# Side-chain changes in a nanobody directed at PqqD

The target was the pyrroloquinoline quinone biosynthesis peptide chaperone PqqD from unclassified Rhodospirillales.

Target sequence: MNPALSEDGILVLPPWVRLRFDPVRGRHVLLAPERVLFPCPTAVAILERLGEGRRFGDLVETLAAEFDAPREVIARDVRAMMEDLLAQDFLTLRPSETVDG

Starting nanobody, numbered sequentially rather than by an antibody scheme: QVQLQESGGGLVQAGGSLRLSCAASGSGFTIFKSGWYRQAPGKQREFVAISIFASITYAGSVKGRFTISRDNAKNTVYLQMNSLEPEDTAVYYCNVETWTGDYWGQGTQVTVSA

All structures described here were computed models, and the outcomes drawn from them were predictions rather than measurements.

1. With F29W+F53R, the binder ranked level with the starting design, which remained the running best. In CDR2, F53 had packed against target T42, F67, I74, D77 and V78, whereas arginine kept only F67. In CDR1, W29 grazed target D77. The binder shifted, loosening the packing of its F32, while its T30 gained hydrogen bonds to target R76 and D77 that may have offset the losses.

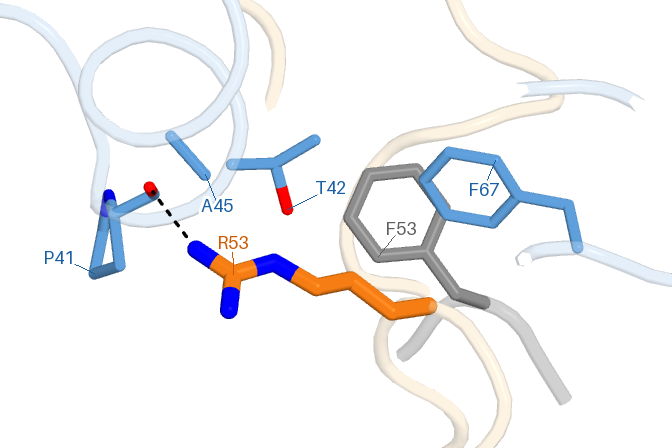
F53R near target T42 and F67, with the old side chain gray, the new one orange and target residues blue. Each close-up shows one of several predicted models, with close polar atoms joined by dashes; the text follows the consensus of the predictions, so the two can differ.

2. F53K+W99N was predicted to diminish binding. Besides removing the CDR2 ring, it replaced a CDR3 tryptophan that had lain against target L37, M81 and L85. No reliable pose emerged, but polar side chains plausibly suited these largely nonpolar patches poorly.

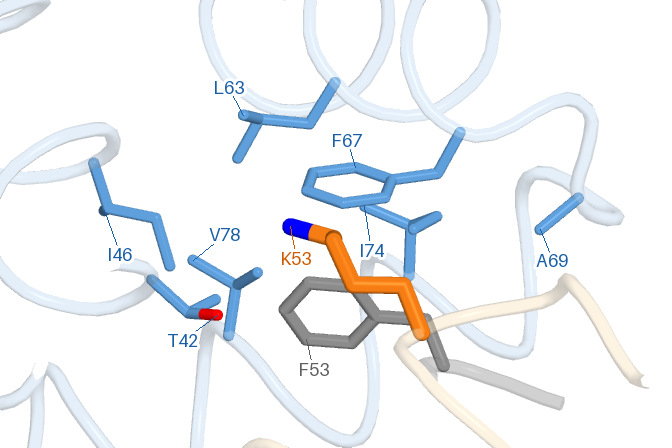
F53K overlaid on the earlier pose, among target T42, F67, I74 and V78.

3. F32D+F53K ranked lower than the running best. In CDR1, F32 had covered target T42, I46 and M81. The candidate could not be placed with confidence, and although burying charges in place of rings is generally costly, neither change could be blamed individually.

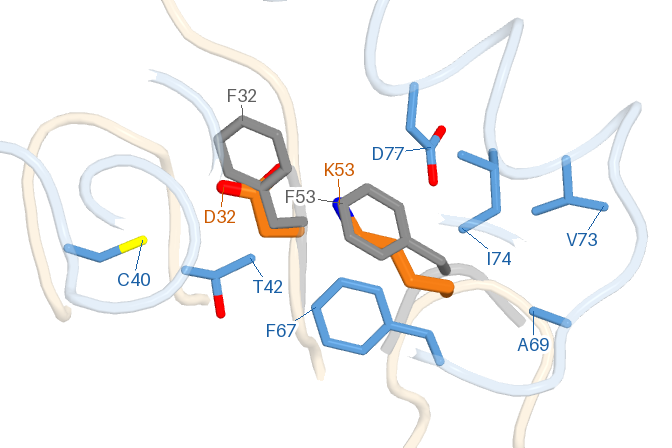
F32D+F53K with target T42, F67, I74 and D77.

4. F32K+E97L was disfavored by the calculation. It put a charge in place of the packed F32 ring and removed one from CDR3, where E97 had lightly touched target C40, P41 and T42. The new contacts were too uncertain to interpret.

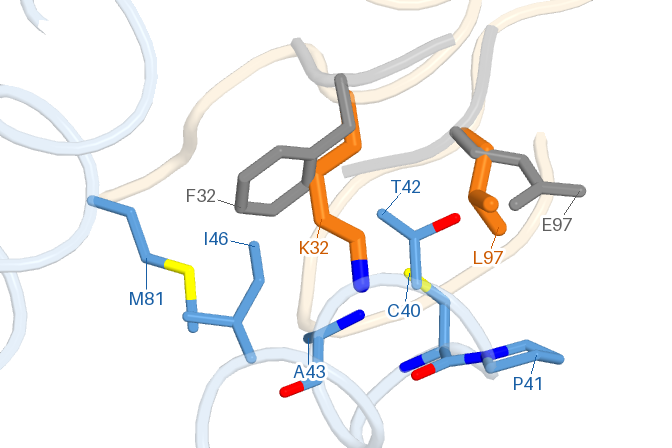
F32K+E97L overlaid on the earlier pose, near target C40, T42 and M81.

5. T30V+W99M left predicted affinity about the same and was not kept. Valine in CDR1 rested on target A80, as threonine had. Methionine lost tryptophan's contact with target L37 and its backbone hydrogen bond to C40, but retained M81 and L85 and added P39 and A43. A flexible nonpolar chain could apparently serve here.

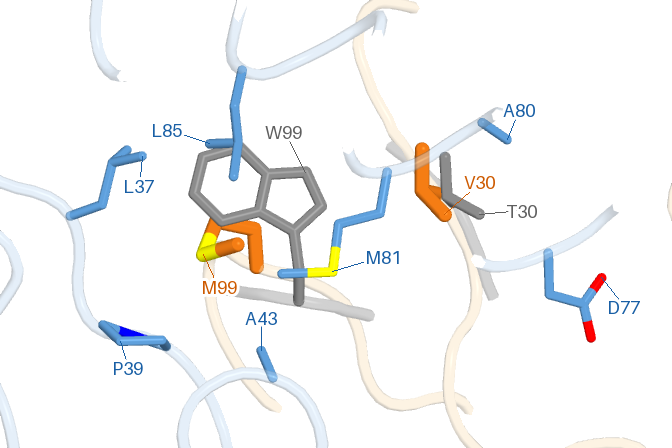
T30V+W99M with target P39, A80, M81 and L85.

6. F29H+W99R was expected to hurt binding. Binder F29 had made no lasting contact, so the likelier cause was arginine's charge facing target L37, M81 and L85. With paired changes and no dependable pose, this remained an inference.

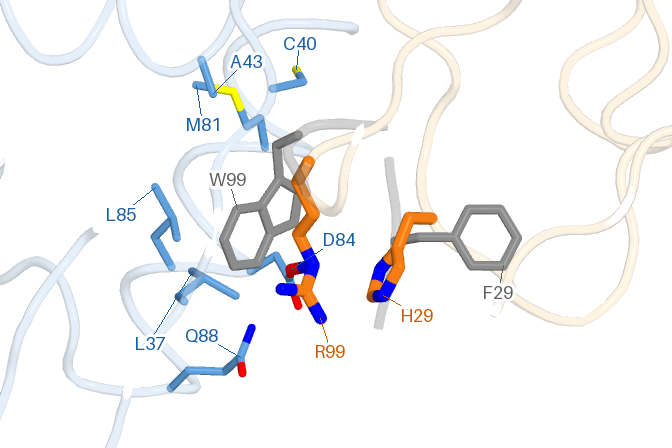
F29H+W99R with target L37, M81, D84 and L85.

7. For F53E+W99N, predicted affinity was lower. Both aromatic side chains gave way to polar ones, and the binding geometry was unresolved. Beyond the probable loss of packing, glutamate may have been repelled by target D77, which had bordered binder F53.

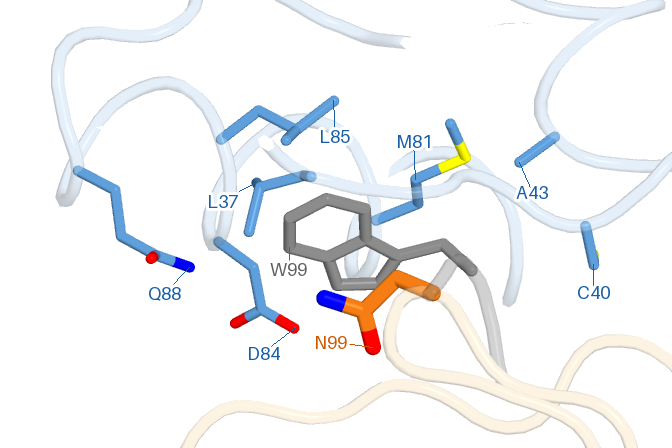
W99N overlaid on the earlier pose, beside target L37, M81 and L85.

8. F53Y+W99L ranked below the running best. These chemically milder changes also yielded no trustworthy pose. The added hydroxyl may have fitted poorly near target I74 and V78, or branched leucine may have covered target M81 and L85 less well than tryptophan.

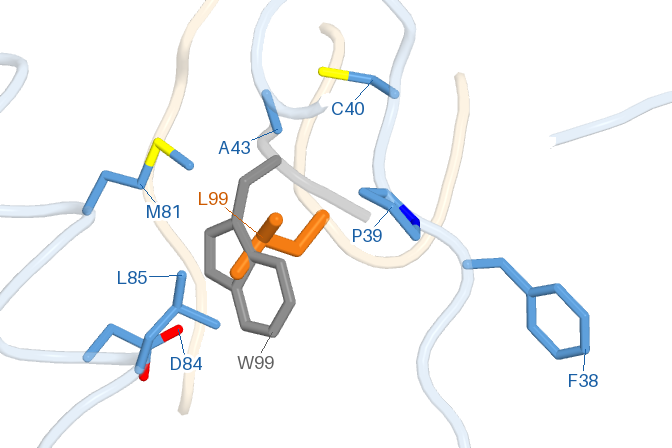
W99L with target P39, A43, M81 and L85.

9. F32K alone was predicted to diminish binding. Lysine at this position was therefore unfavorable even without E97L. Its placement was uncertain, but a charge would be poorly accommodated where the ring had met target I46 and M81.

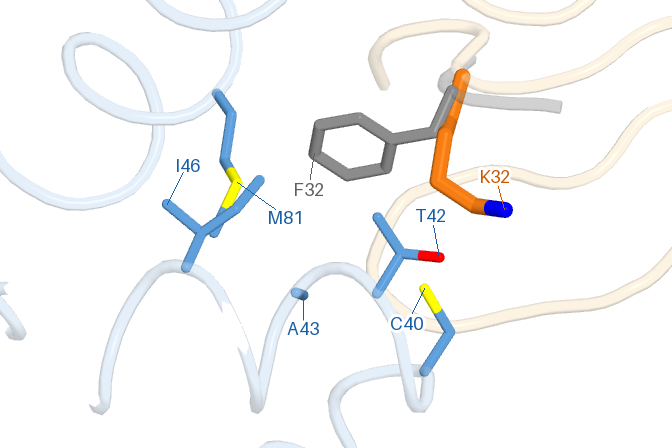
F32K with target T42, I46 and M81.

10. F32N was neither favored nor disfavored, and phenylalanine stayed. Asparagine gave up the packing on target T42, I46 and M81 and merely brushed C40. The contacts did not explain this tolerance, which suggested that lysine's charge or length had mattered more than the missing ring.

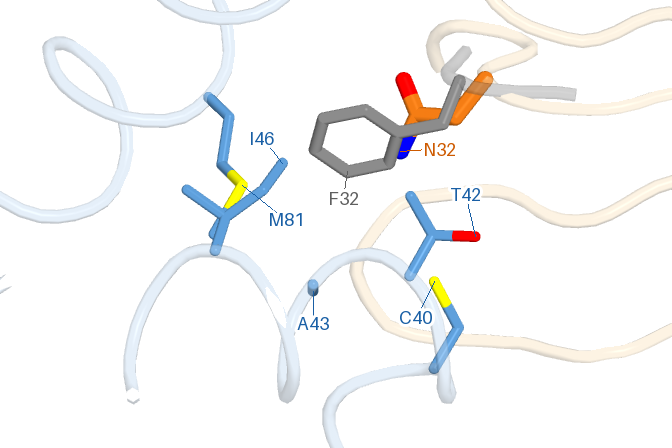
F32N with target C40, T42, I46 and M81.

11. A54L+G101D ranked alongside the running best and was set aside. In CDR2, leucine kept alanine's contact with target V73 and reached P70, but binder F53 lost target T42, perhaps an even trade. In CDR3, aspartate only skimmed target F38, as glycine had.

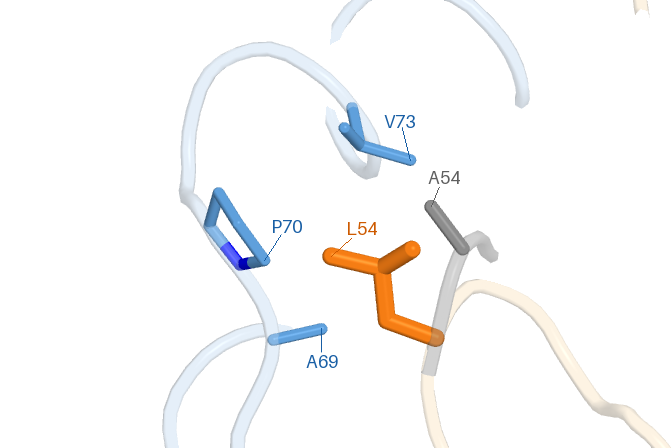
A54L with target A69, P70 and V73.

12. G28Y+F53W was expected to make little difference and was not adopted. In CDR1, Y28 lost glycine's faint touch on target D84. W53 preserved phenylalanine's contacts, added target V73 and hydrogen-bonded to D77, while binder A54 moved from target V73 to A69. The site evidently had room for a larger ring, without a net reward in this pairing.

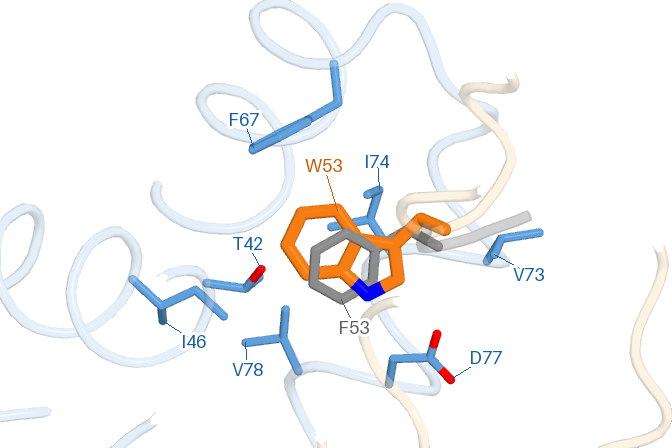
F53W with target F67, V73, I74 and D77.

13. T30P was predicted to boost binding, and the candidate became the running best. Proline retained threonine's packing on target A80 and extended it to D77, while binder F32 gained target A43. The compact ring probably suited this helical surface, and its restricted backbone may have steadied CDR1.

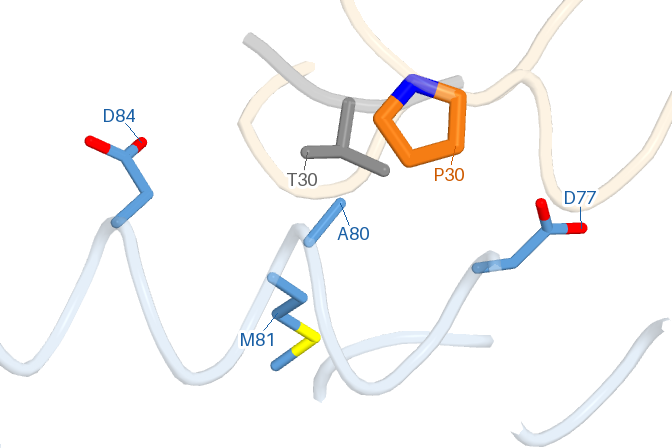
T30P with target D77 and A80.

14. Adding W99Y to the P30 design left predicted affinity essentially unchanged, so tryptophan stayed. In this background W99 also packed against and hydrogen-bonded to target D84. Tyrosine preserved those interactions and the packing on target M81 and L85, but lost L37 and the backbone bond to C40, at no evident cost.

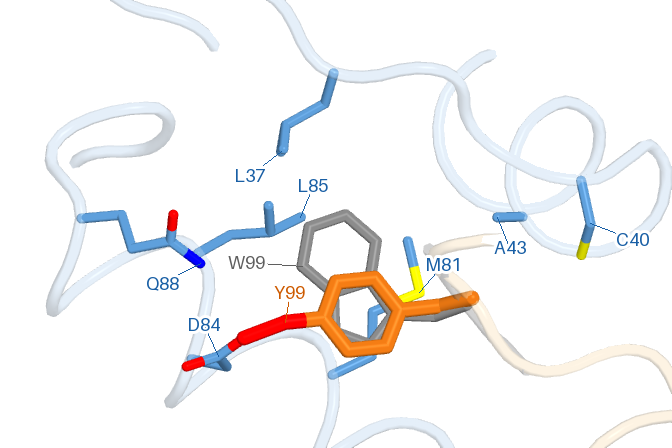
W99Y with target L37, C40, M81 and D84.

15. E97Q+T98I ranked far higher, and both CDR3 changes joined P30 in the running best. E97 had packed on target C40 and hydrogen-bonded to T42. Glutamine did the same, and also reached target P41 and bonded to the T42 backbone. Position 98 hardly touched target C40 before or after, while binder F29 gained target D84. A neutral amide can donate as well as accept hydrogen bonds and is easier to bury than a carboxylate, which may explain the gain, but its effect was not separated from that of I98.

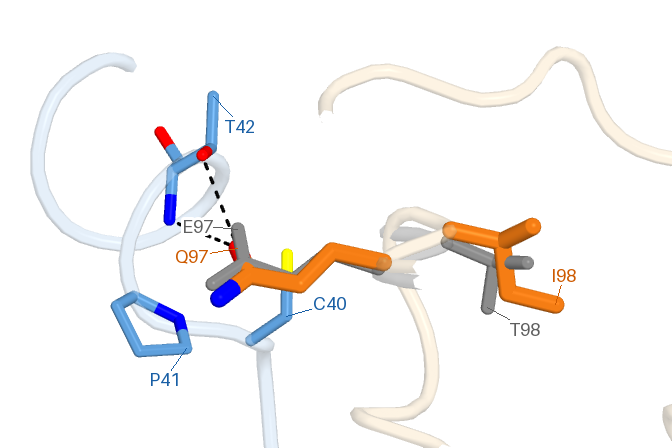
E97Q+T98I with target C40, P41 and T42.

16. G101H was strongly disfavored by the calculation. Glycine had sat at the fringe of target F38 and C40, and with histidine no credible pose was found. Since aspartate had been tolerated in candidate 11, the ring's bulk or the altered CDR3 background seemed a likelier cause than a strict need for glycine.

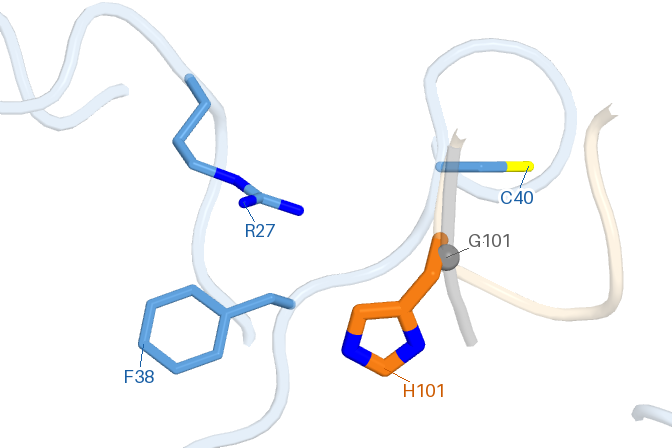
G101H overlaid on the earlier pose, near target R27, F38 and C40.

17. With G28T+W99Y, predicted affinity was higher, and both changes were carried forward. Position 28 had no stable contact in either form. Tyrosine shed tryptophan's packing on target L37, P39 and A43 but held M81, D84 and L85, kept the hydrogen bonds to C40 and D84, and added one to Q88. Its hydroxyl plausibly suited the polar rim of this patch. Because W99Y had been neutral in candidate 14, however, the gain may have depended on T28 or on the neighboring CDR3 changes.

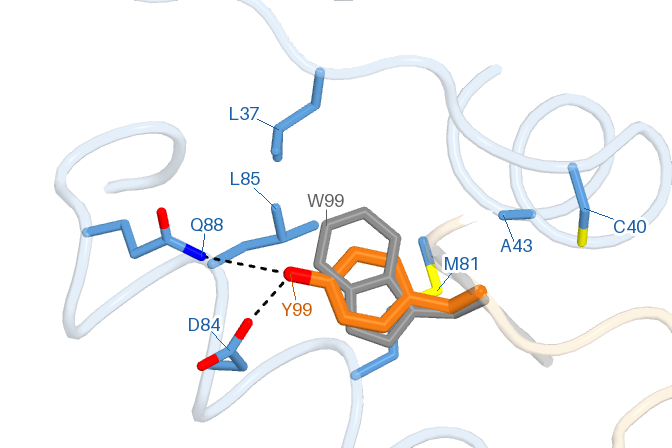
W99Y with target C40, M81, D84, L85 and Q88.

18. F29L+I56P was expected to hurt binding and was dropped. Leucine lay against target D84 as phenylalanine had, and CDR2 position 56 made no persistent contact either way. Binder S55 gained target A69, while binder D102 lost target P41. These contacts gave no clear explanation, though proline may have strained the backbone.

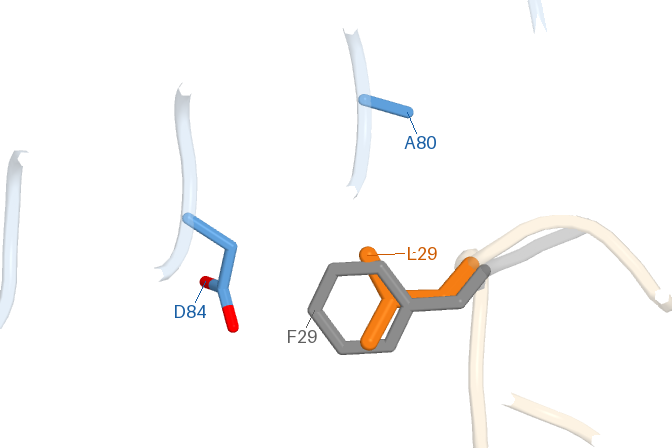
F29L with target A80 and D84.

19. F29L+Y99F ranked lower, leaving the running best in place. L29 again met target D84. Lacking the hydroxyl, F99 lost the hydrogen bonds to target D84 and Q88 and packed toward L37, P39 and A43. Binder F53 and D102 also lost target V78 and P41, respectively. The missing bonds were a plausible cause, but F29L was shared with the previous candidate and could have contributed to both declines.

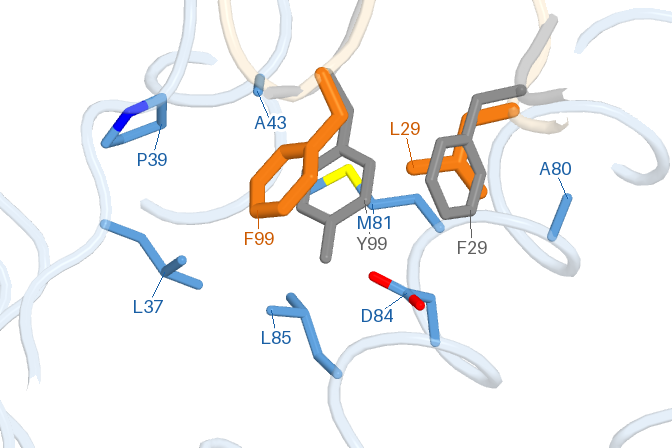
F29L+Y99F with target L37, P39, M81 and D84.

The overall best was candidate 17, which carried G28T+T30P+E97Q+T98I+W99Y and ranked far higher than the starting design.

Final sequence: QVQLQESGGGLVQAGGSLRLSCAASGSTFPIFKSGWYRQAPGKQREFVAISIFASITYAGSVKGRFTISRDNAKNTVYLQMNSLEPEDTAVYYCNVQIYTGDYWGQGTQVTVSA

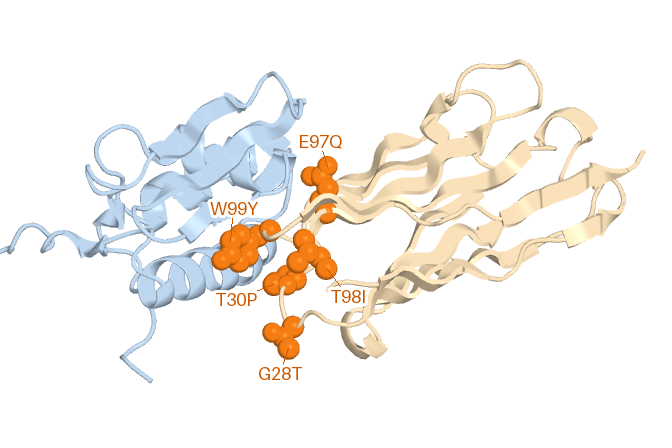
The final complex, with the target pale blue, the binder pale orange and side chains differing from the start as orange spheres.

The predictions favored a binder that covered the target's helices with nonpolar side chains and placed neutral hydrogen-bonding groups beside them. In CDR1, this meant proline at 30 against target D77 and A80, with F29 on target D84 and F32 over target I46 and M81. In CDR2, I52 and an aromatic residue at 53 met target F67, with the ring extending to I74 and V78. In CDR3, the preferred combination had glutamine at 97 bonded to target T42, and tyrosine at 99 lying on target M81 and L85 while bonding to C40, D84 and Q88. These last two gained their advantage only in pairs, with I98 and T28 respectively.

The calculations argued against lysine at binder position 32 and histidine at 101, each tested alone. Evidence from paired changes also counseled against aspartate at 32, lysine or glutamate at 53, asparagine or arginine at 99, and leucine at 29. Even conservative swaps at 53 and 99 could accompany a decline, and extra contacts from larger side chains did not by themselves raise predicted affinity.